Engineer: The target is a precorrin-2 dehydrogenase/sirohydrochlorin ferrochelatase family protein from Lachnoclostridium edouardi: MRENHSYFPLFLSMEEKRFLFIGGGKVTARRLSALFSVLQEENGTKITVVSPKVLKEVENLENQGKLLWIKREFLDKDVENIDFVIAAADDISVNERAVKICREKGILVNDAGKKENCDFYFPAIAKKNDLIAGIIASGKNHKLAAKAGEAVRSLFGKITEEQDL

The starting binder is a nanobody, numbered sequentially along its chain: QVQLVESGGGLVQAEGSLRLSCLVSGDVSGVDYIGWYRQAPGKQREFVARIIDGGDITYADSVRGRFTISKDNSKKTLYLQMGSLQPEDTAVYYCRLDARKSYWGQGTQVTVSS

Predicted structure:
Amino acid sequence: MRENHSYFPLFLSMEEKRFLFIGGGKVTARRLSALFSVLQEENGTKITVVSPKVLKEVENLENQGKLLWIKREFLDKDVENIDFVIAAADDISVNERAVKICREKGILVNDAGKKENCDFYFPAIAKKNDLIAGIIASGKNHKLAAKAGEAVRSLFGKITEEQDL
Amino acid sequence: QVQLVESGGGLVQAEGSLRLSCLVSGDVSGVDYIGWYRQAPGKQREFVARIIDGGDITYADSVRGRFTISKDNSKKTLYLQMGSLQPEDTAVYYCRLDARKSYWGQGTQVTVSS
Repeated sequence: MRENHSYFPLFLSMEEKRFLFIGGGKVTARRLSALFSVLQEENGTKITVVSPKVLKEVENLENQGKLLWIKREFLDKDVENIDFVIAAADDISVNERAVKICREKGILVNDAGKKENCDFYFPAIAKKNDLIAGIIASGKNHKLAAKAGEAVRSLFGKITEEQDL
Repeated sequence: QVQLVESGGGLVQAEGSLRLSCLVSGDVSGVDYIGWYRQAPGKQREFVARIIDGGDITYADSVRGRFTISKDNSKKTLYLQMGSLQPEDTAVYYCRLDARKSYWGQGTQVTVSS
């Protein structure tokens, strides 16, 4: 029978959390966009990207002071004092090494290339004022999760308009 | 209370040199990095150079080979030695210390005439 993974949604306090992104490509850029959609300015959240090269939108975030870019290949020591690791390198062997180290140290890891290696997922996010929803479709259907997120955003709009009235 | 005070800016001819200093006052623990940013008139602030915890140094591509970042922990001072200065290096230069909170100095003006 096919394996069946259970996912429990949690809302995480972002204060003082440390994130490491391994790789600077499209996956990293999208997930940074998702994080910054819920982060407040000048919070205690620390974001580090380790990669020899990054996309321009990632470099722009560094220029704004929103993340630390370590311009080199990933090293095992980079996971020290990190709460969450996102392994999103183009080289699968780099991602596999990162997952192994995170498992040994008890650090939560998301492997962008292998869903079975993930301890957590980035959901589709709907946010309006104090309302936040995160939606996944078991990590298997990006379009369905995104469509559900749009519907929830519309619903949040209606709910908050009625409250304003 | 942590404060950053930049000094050493000024007017300099193209191909000239300047040395910027940033004095860090107050007690800071858990420093992730200390570095320099700059903002030219009408442009977005941009990264220039940093020293991360553990000593690794990173430069923006536009300044690599011309600028040198260093620090003196006994004097609590960060330095930026700027050489081969060009008019496009004209900007306000800001010191930044990133720890539990982010700290910025008020900036020092560097003007490079052609």

Where does it sit?

Analyst: Its framework meets target helix residues E62 and N63, CDR1 and CDR2 gather around target strand residue L68, and CDR3 reaches target G65, K46 and E16. The structures and all effects on binding are computed predictions, with nothing measured.

Engineer: Each step modifies the template, our best design so far. Should R96K go into affinity maturation?

Analyst: Yes, it is predicted to boost binding and joins the template. In CDR3, lysine keeps arginine's hydrogen bond to the target G65 backbone but loses the packing there. That doesn't explain the gain.

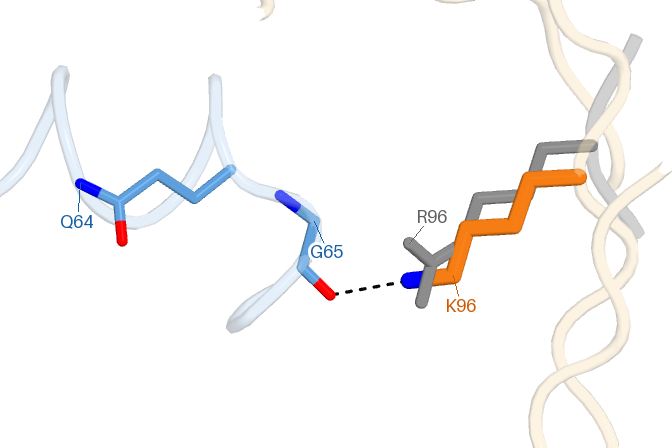
R96K beside target Q64 and G65, with the old side chain gray, the new orange and target residues blue. Here and below, any dashes link polar atoms that lie close in one sampled model; the text goes by what most predictions agree on, which may be fewer bonds.

Engineer: How does R100Y alter recognition of the target?

Analyst: Predicted recognition worsens, so the template stands. This CDR3 position trades a salt bridge with target E16 for packing and a hydrogen bond with target R18. Binder D32 shifts its bridge from target R18 to K46, and some framework packing on target N63 disappears, so the cost may be spread out.

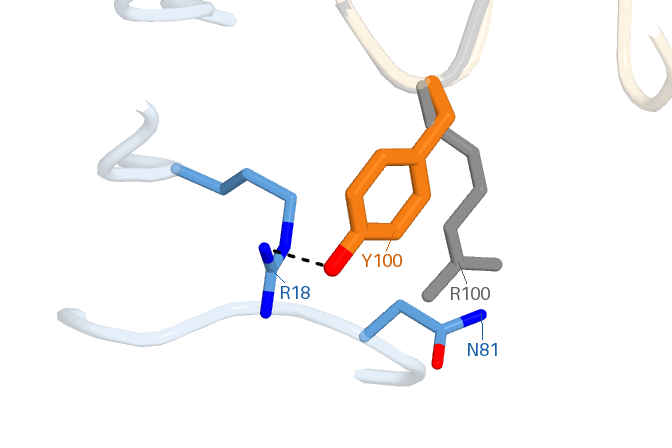
R100Y near target R18 and N81, with the old binder laid onto the new pose.

Engineer: Could Y33G, R50F and S102D together boost affinity?

Analyst: No, modelled binding stays about level, and none is kept. CDR1 glycine loses tyrosine's packing on target L68. CDR2 phenylalanine still meets L68 but lacks arginine's bonds to target E62 and W69. CDR3 aspartate turns a hydrogen bond with target K46 into a salt bridge, while binder D98 loses its own. Gains and losses may cancel.

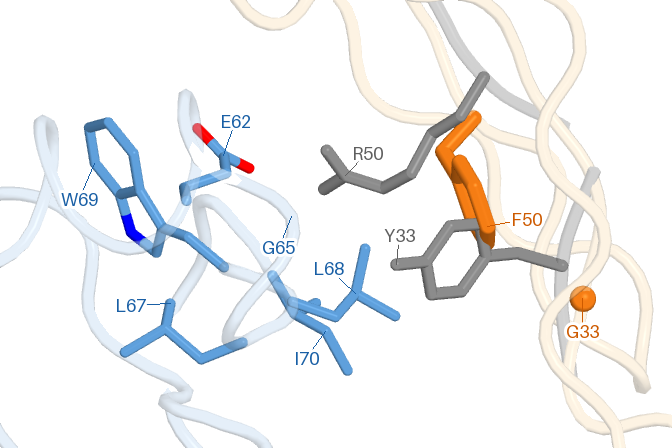
R50F and Y33G near target E62, L68 and W69.

Engineer: How would D32W with D98W change the interaction?

Analyst: The pair is predicted to strengthen it, and both enter the template. Salt bridges to target R18 and K46 give way to packing: binder W32 in CDR1 against target K46 and L68, and binder W98 in CDR3 against target K46 and K66. Broad rings plausibly suit leucine and the lysines' hydrocarbon stems, though this step cannot divide the credit.

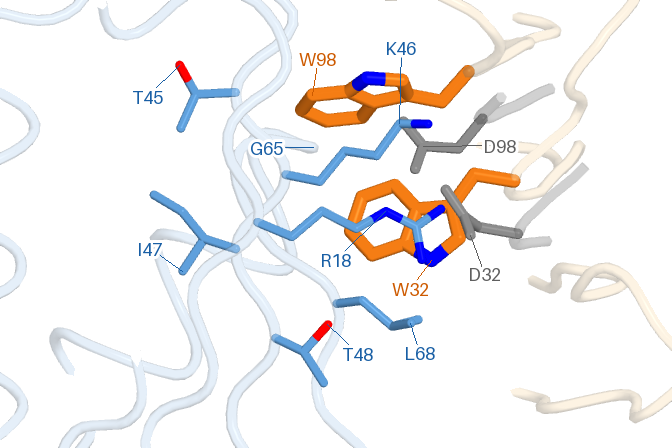
D32W and D98W near target R18, K46 and L68.

Engineer: Tell me whether the K96R reversal gains or loses affinity.

Analyst: It loses predicted affinity, so lysine stays. Arginine keeps the hydrogen bond to target G65 and adds packing, but binder W98 comes off target K46, a possible cost.

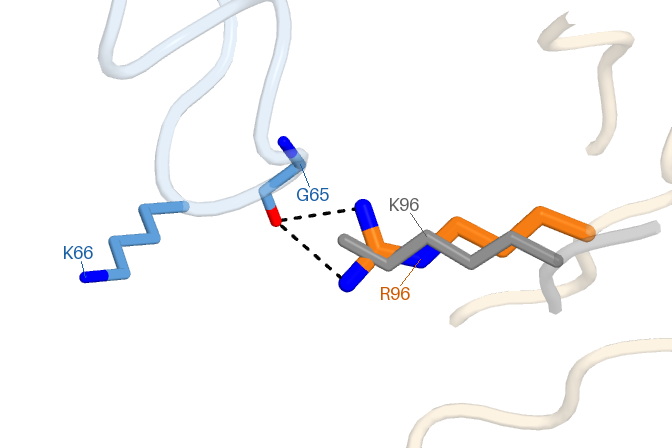
K96R beside target G65 and K66.

Engineer: Does R100Y do anything to binding on this template?

Analyst: Yes, it weakens modelled binding and is dropped. Tyrosine lies against target E16, as arginine does, and adds a hydrogen bond to target E15. Losing a positive charge beside these glutamates may outweigh that bond.

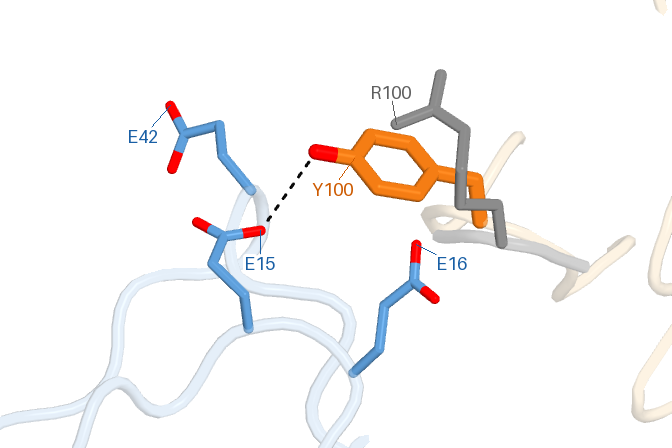
R100Y near target E15, E16 and E42.

Engineer: Should A99I be carried forward?

Analyst: No, it is predicted to undermine binding severely. The CDR3 alanine makes a backbone hydrogen bond to target K46, whereas isoleucine finds no lasting contact, and its neighbours pick up target G44 and T45. The branched side chain probably displaces the loop.

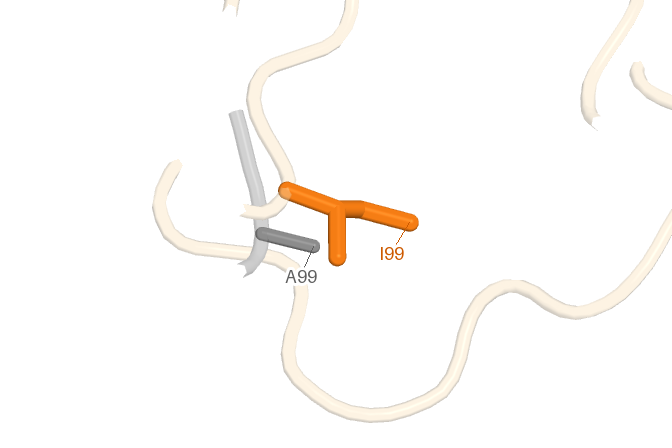
A99I, with no target residue close enough to draw.

Engineer: What happens to recognition with W32D, D56A and S102N?

Analyst: Predicted recognition worsens greatly, and none is kept. Aspartate 32 regains the bridge to target R18 but gives up target L68. Position 56 in CDR2 has no stable contact either way, and asparagine 102 only grazes target T45 and K46. The lost ring is a suspect, but isn't isolated.

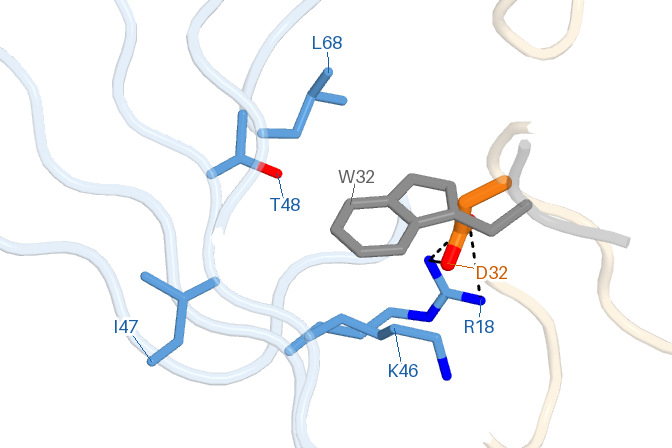
W32D near target R18, K46 and L68.

Engineer: Could G30N, Y33W and S102R tighten binding?

Analyst: No, computed binding falls sharply, so the template holds. In CDR1, position 30 loses a faint touch on target K46, while tryptophan 33 rests on target L68. Arginine 102 newly reaches target E41 and the G65 backbone. Binder A99 loses its backbone bond to target K46, which may matter more than these additions.

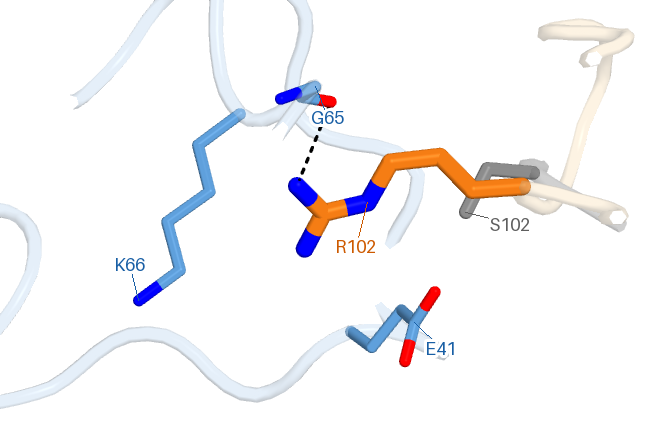
S102R near target E41, G65 and K66.

Engineer: How would T58G change the interaction?

Analyst: It is expected to strengthen it, and joins the template. Neither residue at this CDR2 position holds a target contact, and binder R50 loses its bridge to target E62. The contacts leave the gain unexplained.

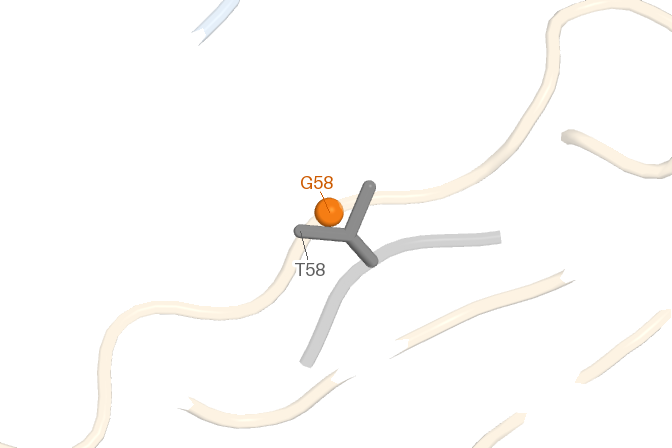
T58G, with no target residue near enough to show.

Engineer: Does the D56Y variant gain or lose affinity?

Analyst: It loses predicted affinity and is set aside. Aspartate only brushes target R72, while tyrosine hydrogen-bonds to target K77, and binder R50 bridges to target E62 again. The added contacts don't account for the loss.

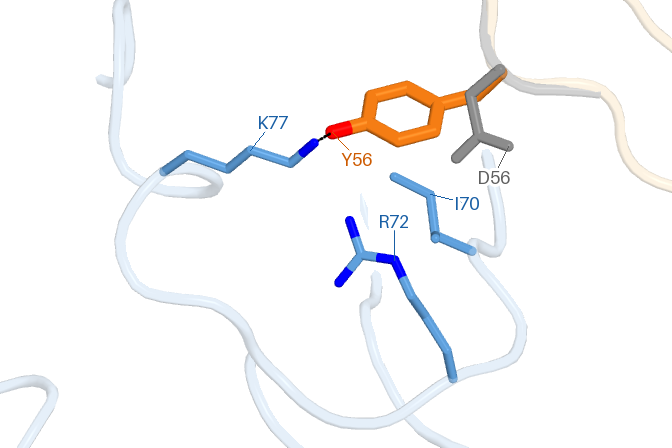
D56Y near target I70, R72 and K77.

Engineer: Do W32L and D56N affect binding at all?

Analyst: Yes, they weaken it greatly in the prediction, and neither stays. The template's W32 lies against target K46 and L68, but this variant cannot be placed reliably, so there are no new contacts to interpret.

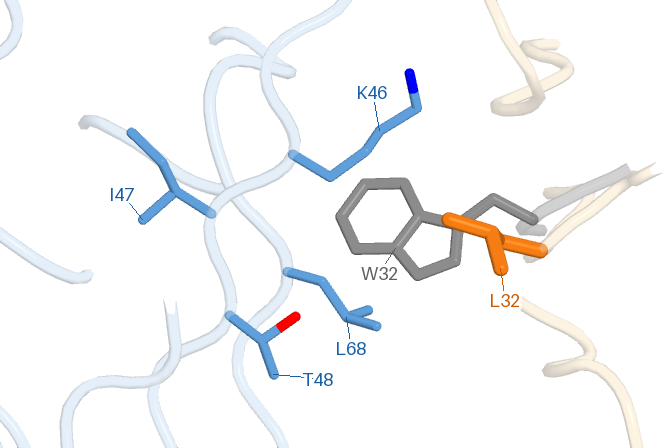
W32L with target K46, T48 and L68.

Engineer: Does D56F belong in the maturation round?

Analyst: No, predicted binding drops steeply. Phenylalanine loses the faint contact with target R72 and finds no steady partner. Binder Y33 leaves target L68, although binder R50 regains target E62. An unburied hydrophobic ring may be a poor substitute for aspartate.

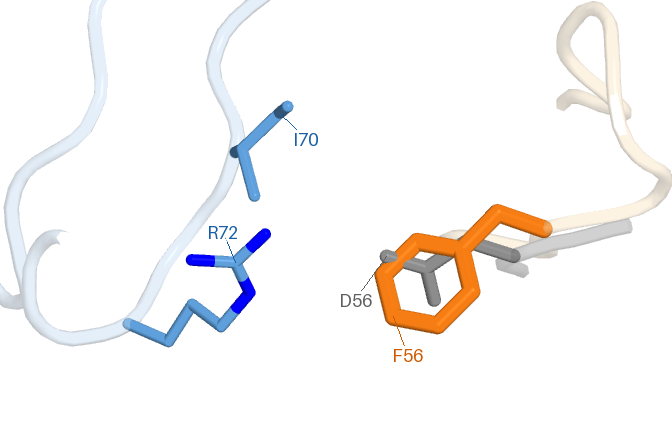
D56F near target I70 and R72.

Engineer: How do R50K and D56H alter recognition?

Analyst: Modelled recognition becomes much worse, and both are dropped. Lysine keeps the bond to the target W69 backbone and bridges to target E62, but loses arginine's packing on target L68. Histidine settles against target I70. Either swap could be responsible.

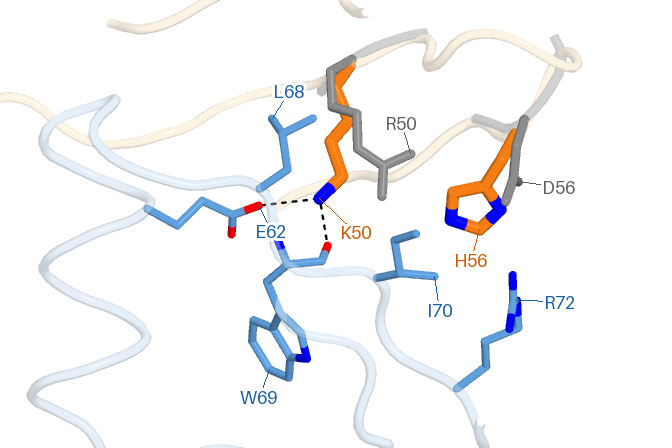
R50K and D56H near target E62, L68, W69 and I70.

Engineer: Could R50S boost affinity?

Analyst: No, it reduces predicted binding, so arginine stays. Serine scarcely reaches target L68 and loses the bond to the target W69 backbone. It seems too short, and a new bridge from binder D56 to target R72 apparently doesn't compensate.

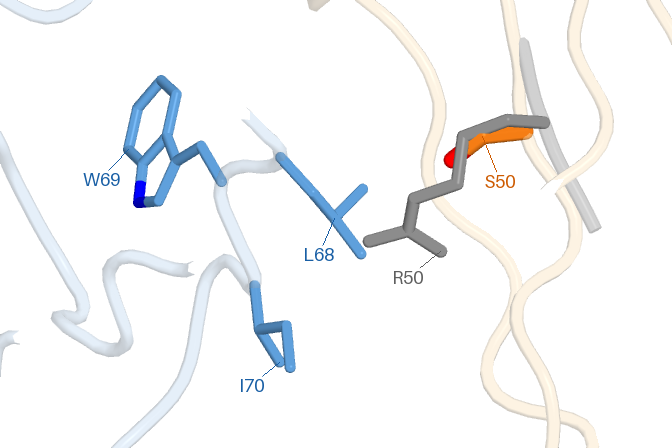
R50S beside target L68, W69 and I70.

Engineer: What would W98D do to the interaction?

Analyst: The prediction is essentially unchanged, and the template keeps tryptophan. Packing on target G65, K66 and L67 is exchanged for a salt bridge with target K46. Either seems to serve, which suggests that binder W32 drives the earlier paired gain.

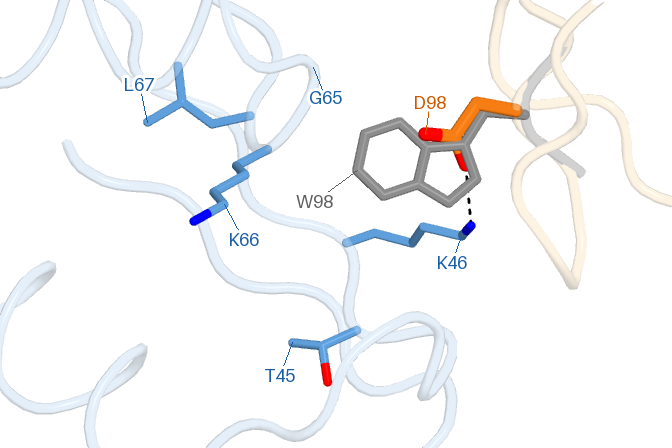
W98D near target K46, G65, K66 and L67.

Engineer: Tell me whether W32D with R100K gains or loses affinity.

Analyst: It loses computed affinity, and neither is kept. Aspartate bridges to target R18 and K46 but abandons target L68. Lysine bridges to target E16, which arginine only skims here. The salt bridges apparently cannot replace the ring, though the swaps aren't separated.

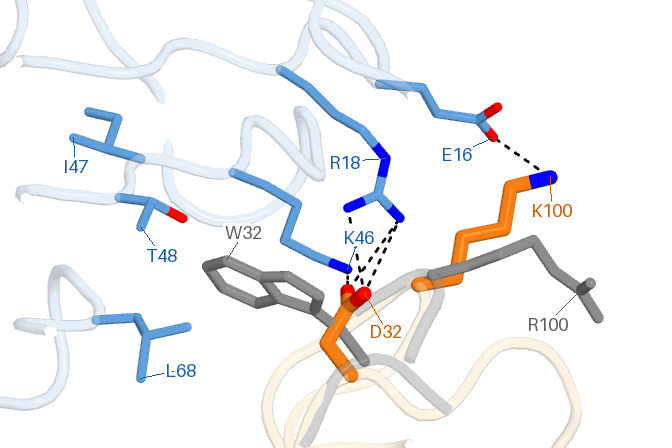
W32D and R100K near target E16, R18, K46 and L68.

Engineer: Do I52L, K96R and R100Y together do anything to binding?

Analyst: Yes, they strengthen predicted binding and become the template. In CDR2, leucine meets target L68 as isoleucine does, and arginine 96 adds packing on target G65. Tyrosine 100 replaces glancing contacts with packing on target loop residues N43 and G44 and a backbone-to-backbone hydrogen bond to G44. Binder R50 loses its bond to target W69. K96R and R100Y each lose alone on earlier templates and I52L is never isolated, so the benefit may depend on context.

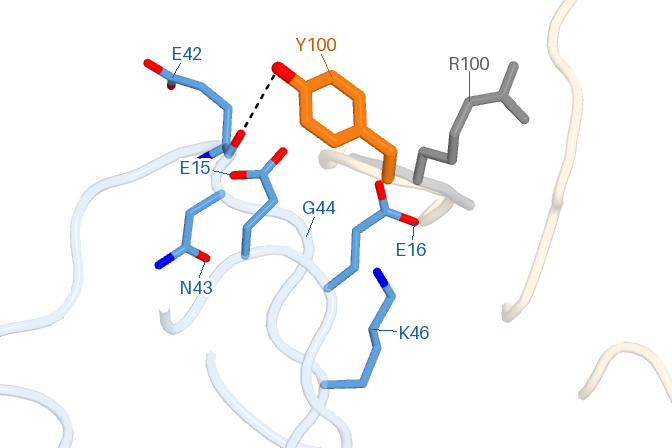
R100Y near target E16, N43 and G44.

Engineer: Which design is best overall?

Analyst: That one, carrying D32W, I52L, T58G, D98W and R100Y, with position 96 back to arginine. It is predicted to bind far better than the start, with a confidently modelled interface: QVQLVESGGGLVQAEGSLRLSCLVSGDVSGVWYIGWYRQAPGKQREFVARILDGGDIGYADSVRGRFTISKDNSKKTLYLQMGSLQPEDTAVYYCRLWAYKSYWGQGTQVTVSS

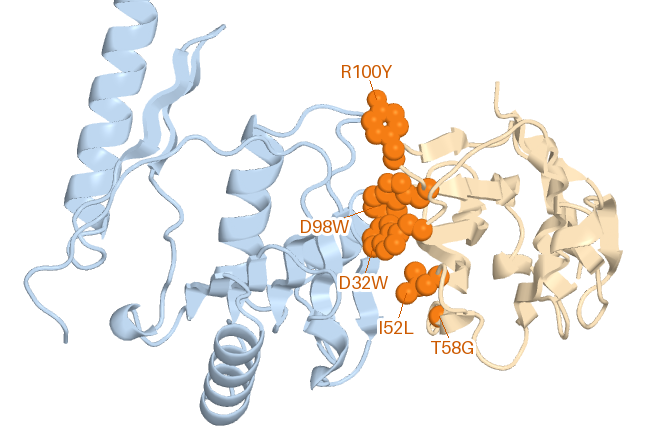
The final complex, with the target pale blue, the binder pale orange and side chains that differ from the start as orange spheres.

Engineer: What does this target want from a binder?

Analyst: The predictions favor covering target L68 and K46: tryptophan at binder position 32 spans both, while binder Y33, a long R50 and an aliphatic residue at 52 surround L68. In CDR3 they favor a small A99 with its backbone bond to target K46, and accept tryptophan or aspartate at 98. Position 96 holds the target G65 backbone through a long basic side chain, with lysine preferred in single swaps and arginine succeeding alongside binder L52 and Y100. In the framework, F47 meets target E62 and N63, and D61 pairs with target K71. Glycine is favored at binder position 58, for unclear reasons.

On the binder, the predictions disfavor branched bulk at 99, aromatics at 56, serine at 50 and combinations that remove W32. Extra salt bridges alone are no sign of stronger predicted binding.